The target is a UspA domain-containing protein.

Target sequence: MKRILIPVDGSRHAVHAVRAMLDARAYDPVERVELLTVQVPLQAGKIGRGLSQADIDAYHQEEGEAALRDASALLAEAGVAFGERIEIGAAAETIARVAAEIDADEIYMGTRGLGSVAALFLGSVATKVLHLTELPVTLVK

Starting minibinder sequence: MTPLEKAAEKFGERWEELIEEYSGEEGPLFLLTVYKEPLDGNNVLRAIYHIIIPKEVIEEEMVEPY

Modelled complex:
């Protein structure tokens, strides 16, 4: 059973990673995908002072749903079984933790975010994930 | 830069070369899978370069059935 974790941030690079995985799935059959977005914690002391925990939770839920939307639509169109997960914390550490929690077989990641970062092929998040897990990490351009 | 980071960077450079070598071809999908492999108490990185050719291209090259 192939279980794949795909971190997404709502960018077209994340959607491209999902599409590349789908295009390659005849190469390596996929049973289930877990989409993961890792949100930066809302700091109550600076922006959220006066917000309830429920307000903070709703903010992260809304931001997480937005980050997942396009990737989820793509998997749904493809008829692939998938789940969605919204986490709050540090990206690489959360990716490695969730991969272990769901018993993932592989991790698929985009290699760069938006902007013109020239030669660095592996992003800092992907390199940290490689330090933190024994799972194969598949990179997509 | 750690040795792991240096190795990962070299894999990325090789990946760019492969993509450039096959650029201009419609259809191939390029993936790079990297994972750690233990060796004598240290970790080394292994890279698998995937060039996925669309089924349509493969079928165009098949010999006609007899």

All structures and binding effects described here are computed, not measured.

The first mutant swaps Leu31→His in the binder's first strand, and predicted binding is weaker. Leu31 rests against the target's Thr138 and Val140, whereas the histidine mutant cannot be placed reliably on the target. A polar ring probably suits this largely nonpolar patch poorly. The starting design remains the parent, the best design so far and the one on which the next swap is made.

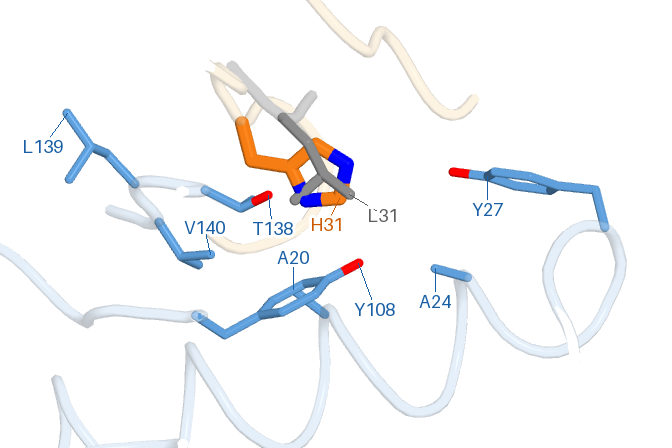
Binder Leu31→His near target Thr138 and Val140, with the old side chain in gray, the new one in orange and target residues in blue. In every panel, a dashed line is a polar contact in that particular model; the text counts only contacts that most of the models share.

With Leu32→Trp, one position along, computed binding goes down. Leu32 touches the target's Phe121 and makes a backbone hydrogen bond with its Leu139. The mutant has no dependable bound structure, so crowding of the paired strands by the bulky indole is only a possible explanation.

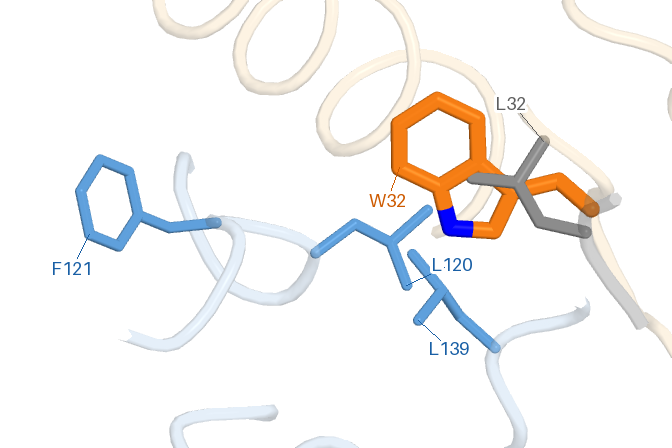
Binder Leu32→Trp beside target Leu120, Phe121 and Leu139.

Leu4→Arg, in the binder's first helix, is predicted to be damaging. Leucine lies against the ring of target His131, but with arginine the binder's placement becomes uncertain. A long, charged side chain may be a poor substitute for that nonpolar contact.

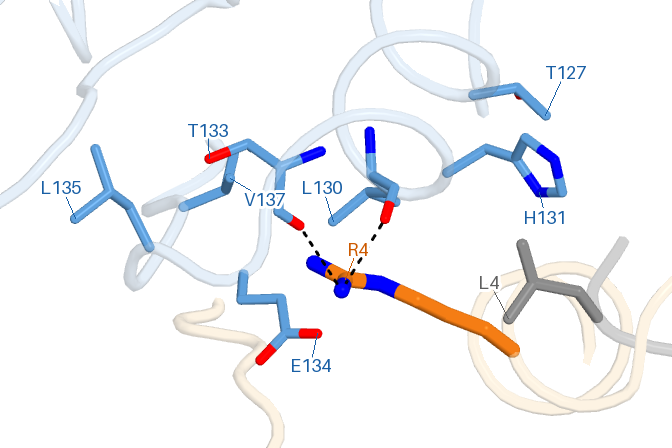
Binder Leu4→Arg near target Thr127, Leu130, His131 and Glu134.

In the same helix, Ala8→Leu raises predicted affinity. Alanine reaches only Leu122 of the target, while leucine keeps that contact and extends to Leu130. The larger side chain appears to fill hydrophobic space between these target leucines. This mutant becomes the parent.

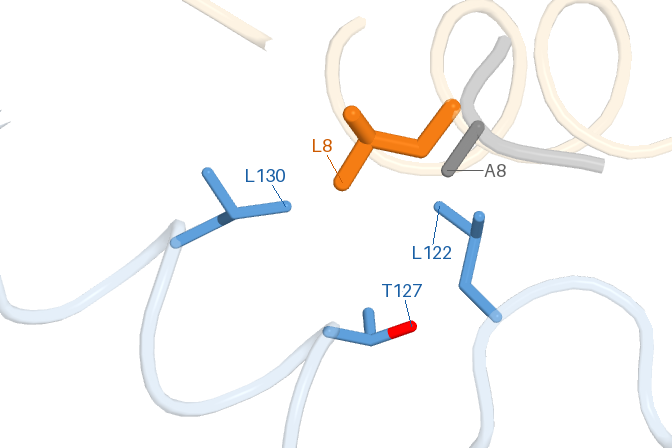
Binder Ala8→Leu with target Leu122, Thr127 and Leu130.

Leu29→Glu, in the first strand, is predicted to be tolerated, with binding about level. The leucine's contact with target Ala20 gives way to a carboxylate near the like-charged Asp23, and binder Lys36 loses its hydrogen bond to the backbone of target Thr133. These changes look unfavorable, so the contacts do not explain the neutral result. The parent keeps Leu29.

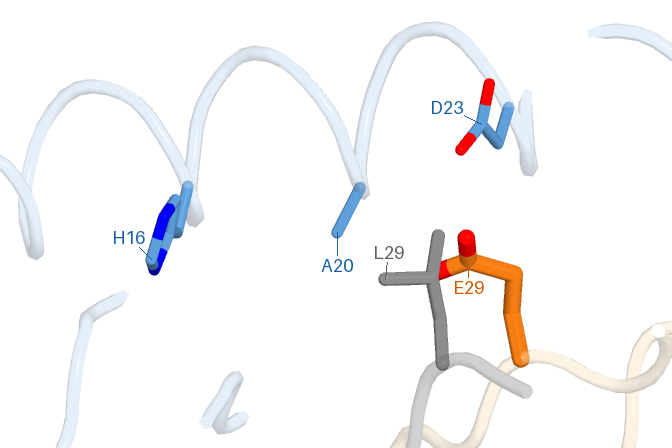
Binder Leu29→Glu near target His16, Ala20 and Asp23.

Swapping Leu31→Tyr has a negative predicted effect. Tyrosine still meets target Val140 but trades Thr138 for Ala20, which binder Leu29 stops touching. Binder Trp15 also shifts from target Leu122 to Phe121. Taken with the histidine mutant, this suggests that the site fits an aliphatic side chain better than a ring with a polar group, and Leu31 stays.

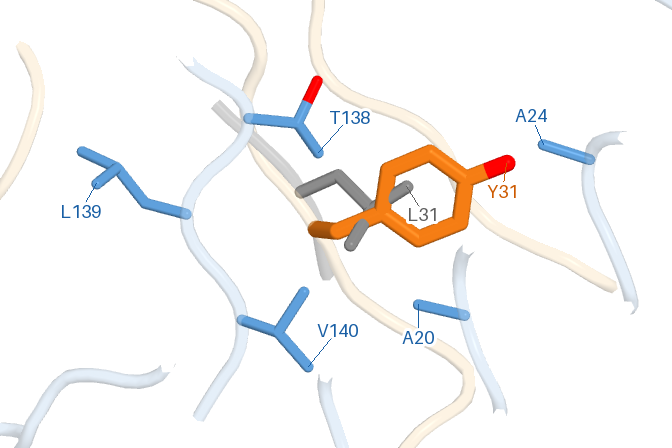
Binder Leu31→Tyr among target Ala20, Thr138 and Val140.

Predicted affinity falls with Leu32→Val. In the current parent, Leu32's steady contact is its backbone hydrogen bond to target Leu139. Valine keeps this bond and adds contact with target Phe121 and Leu139, but binder Trp15 leaves target Leu122 and Val140 while gaining Phe121. Disturbing the tryptophan may cost more than the valine gains, and the swap is dropped.

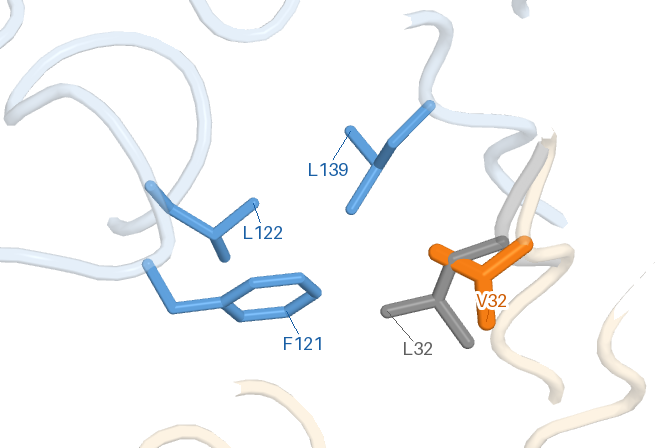
Binder Leu32→Val with target Phe121, Leu122 and Leu139.

Ile52→Val, in the binder's second strand, leaves computed binding about the same. Either side chain reaches target Ala24, and binder Lys55 picks up a contact with target Tyr27. Isoleucine's extra methyl group seems to matter little, and the parent is unchanged.

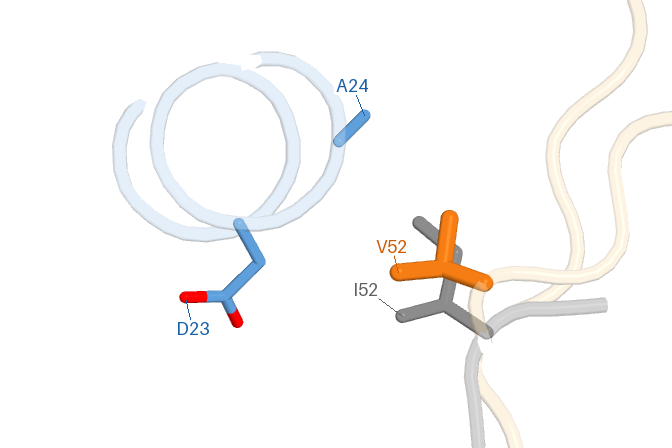
Binder Ile52→Val beside target Asp23 and Ala24.

For Leu32→Ala, predicted binding is weaker. The parent's backbone hydrogen bond to target Leu139 needs no particular side chain in principle, yet the alanine mutant settles into no trustworthy bound arrangement. Since tryptophan, valine and alanine all fall short, leucine's size and shape may help seat this strand.

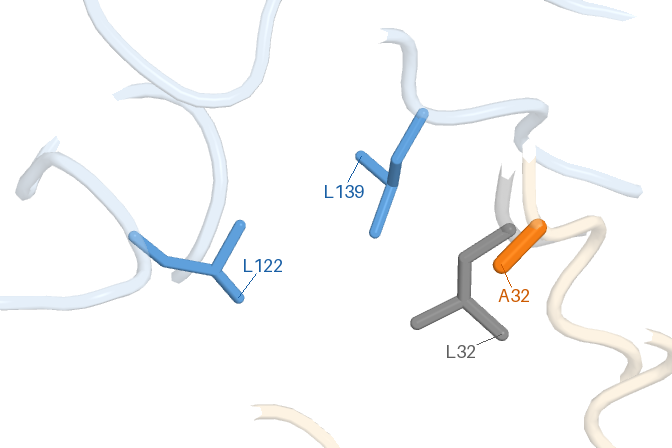
Binder Leu32→Ala near target Leu122 and Leu139.

The predicted effect of Leu4→Tyr is roughly neutral. Tyrosine preserves the contact with target His131 and adds a hydrogen bond to the backbone of target Leu130, while binder Lys36 loses its bond to the backbone of target Thr133. Gain and loss may cancel, and the parent keeps leucine.

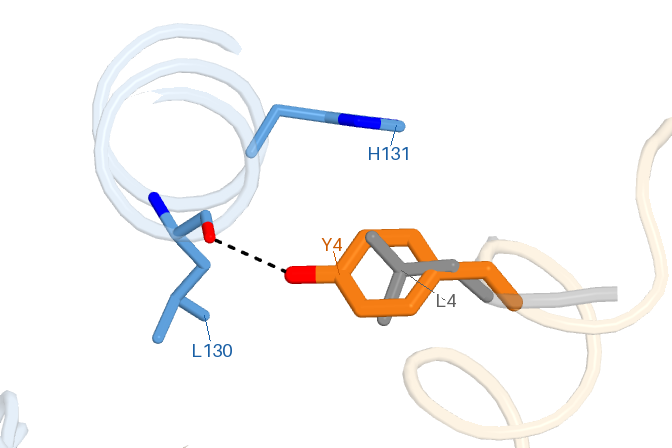
Binder Leu4→Tyr with target Leu130 and His131.

With Phe30→Tyr, in the first strand, computed binding goes up. Phenylalanine only grazes the target's Leu139, Val140 and Lys141, whereas Tyr30 forms a backbone-to-backbone hydrogen bond with Lys141. The new hydroxyl is not part of that bond, so it presumably acts indirectly, helping the strand pair further along the target. This mutant, which also carries Leu8, becomes the parent.

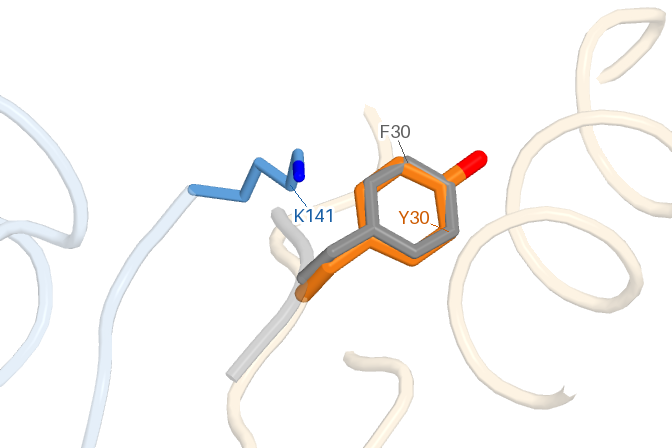
Binder Phe30→Tyr beside target Lys141.

Glu5→Gly, in the first helix, lowers predicted affinity. In this parent Glu5 hydrogen-bonds to target His131, which glycine hardly reaches. Binder Thr2 switches from leaning on that histidine to hydrogen-bonding with it, apparently without making up the loss. Glycine may also loosen the helix, and Glu5 is retained.

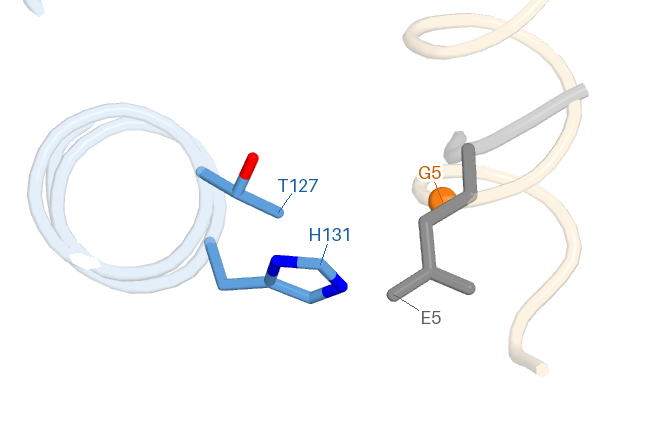
Binder Glu5→Gly near target Thr127 and His131.

Ser23→Lys, in a binder loop, is predicted to be damaging. Neither residue has a lasting contact with the target, but there are losses elsewhere. Binder Tyr30 gives up its backbone bond to target Lys141, and binder Lys36 loses both its bond to the backbone of target Thr133 and its packing against Glu134. The altered loop may shift the strand that follows it. Serine stays.

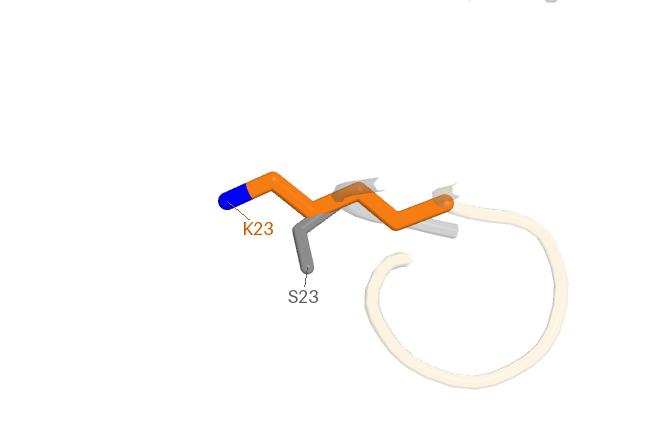
Binder Ser23→Lys, with no target residue close enough to be drawn.

Computed binding goes down sharply with Gly12→Leu, in the first helix. Glycine just brushes target Phe121, and leucine makes only glancing contact with target Gly123 and Leu139, while binder Lys36 stops resting against target Glu134. These modest changes do not account for so large a drop, though the helix may sit too close to the target to fit a side chain here. The swap is not kept.

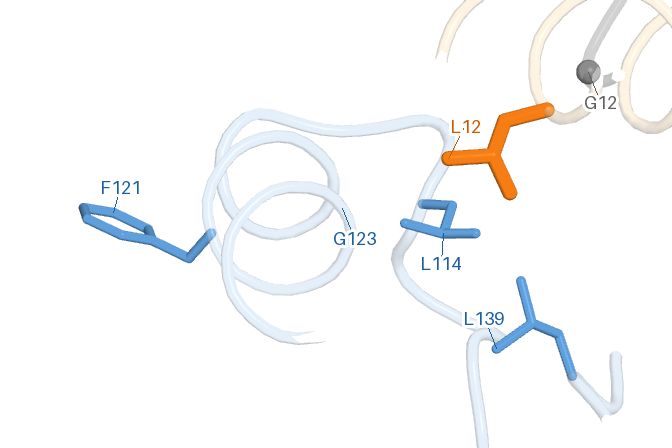
Binder Gly12→Leu among target Leu114, Phe121, Gly123 and Leu139.

The Leu4→Met mutant shows weaker predicted binding. Methionine touches target Leu130 as well as His131, but binder Thr2 loses its contact with that histidine, and the backbone bond between binder Tyr30 and target Lys141 disappears. The extra local contact seems not to repay the losses elsewhere, so Leu4 remains.

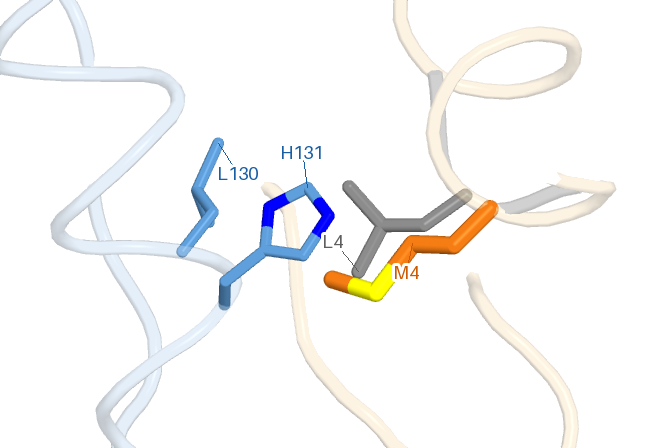
Binder Leu4→Met beside target Leu130 and His131.

Gly12→Glu has a strongly negative predicted effect. Glutamate presses against target Phe121, which glycine only skims, and forms a salt bridge with target Lys141. However, that lysine loses its contact with binder Ile19 and its backbone bond with binder Tyr30, and binder Thr2 comes away from target His131. With both a nonpolar and a charged replacement faring so poorly, lack of room is the likeliest cause. The parent keeps glycine.

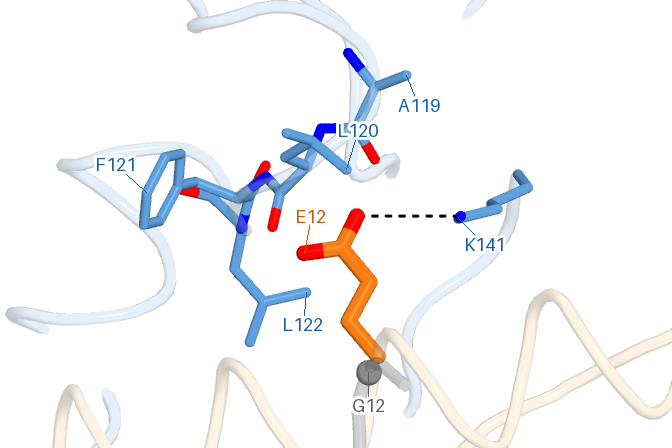
Binder Gly12→Glu near target Phe121, Leu122 and Lys141.

When Ile52→Val is made again, now on the parent carrying Tyr30, predicted affinity is essentially unchanged. This time valine does not maintain isoleucine's contact with target Ala24, which suggests that the contact contributes little. Ile52 is retained.

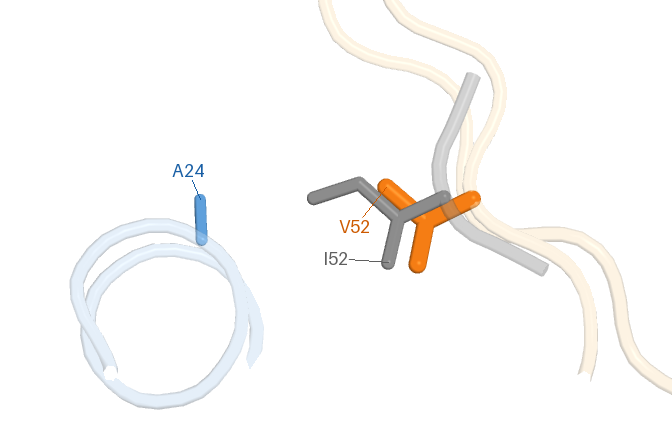
Binder Ile52→Val beside target Ala24.

With Glu56→Gly, in the binder's third strand, predicted binding is much stronger. Neither residue touches the target consistently, so direct contacts do not explain the gain. Glycine might let the local backbone relax, or removing a negative charge might help this acidic binder, but both ideas are conjecture. The swap is kept.

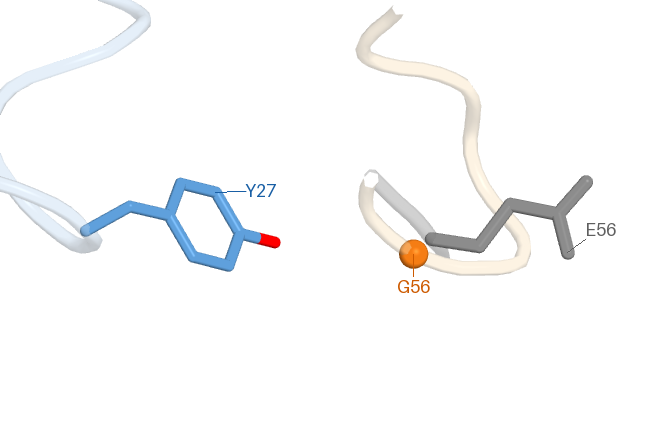
Binder Glu56→Gly near target Tyr27.

This mutant is the best design overall. It combines Ala8→Leu, Phe30→Tyr and Glu56→Gly, its modelled interface is well defined, and its predicted binding is far stronger than that of the starting design.

Final sequence: MTPLEKALEKFGERWEELIEEYSGEEGPLYLLTVYKEPLDGNNVLRAIYHIIIPKGVIEEEMVEPY

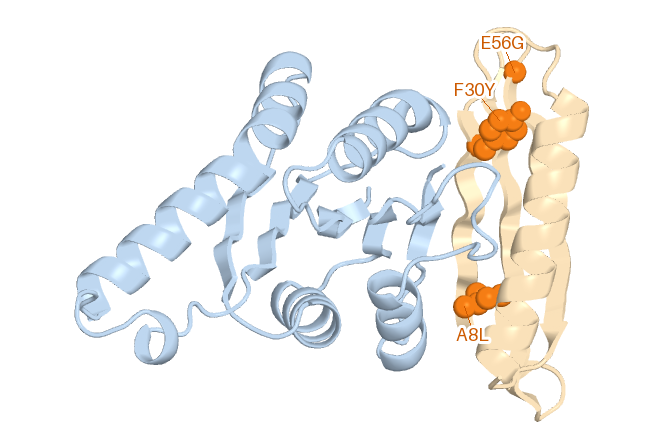
The whole final complex, with the target in pale blue, the binder in pale orange and the side chains that differ from the start as orange spheres.

Against this target, the predictions favor a binder strand that pairs with the target segment from Val137 to Lys141. Binder Leu32 and Val34 make backbone hydrogen bonds to target Leu139 and Val137, respectively. Binder Thr33 hydrogen-bonds to target Thr138, Tyr35 covers target Pro136, and Lys36 forms a salt bridge with target Glu134 while bonding to nearby backbone. Leucine is preferred at binder positions 31 and 32 over every replacement tried. Tyrosine is preferred to phenylalanine at position 30, although its backbone bond is not among the steady contacts of the final complex.

Beside the strand, the predictions favor a helix with a hydrophobic face. Binder Leu4 sits on target His131, with tyrosine a tolerated alternative, and Leu8 reaches target Leu130. Binder Trp15 spans target Thr111, Phe121 and Leu139 through Lys141, and binder Glu16 and Ile19 engage that same lysine through a salt bridge and nonpolar contact. Glycine is favored at binder positions 12 and 56, while positions 29 and 52 accept the swaps tried with little predicted change.

The changes to avoid in the binder are leucine or glutamate at 12, histidine or tyrosine at 31, a larger or smaller side chain at 32, arginine or methionine at 4, glycine at 5 and lysine at 23. A new local contact, even a salt bridge, tends not to improve predicted binding when it comes at the expense of the strand pairing or of Trp15's contacts.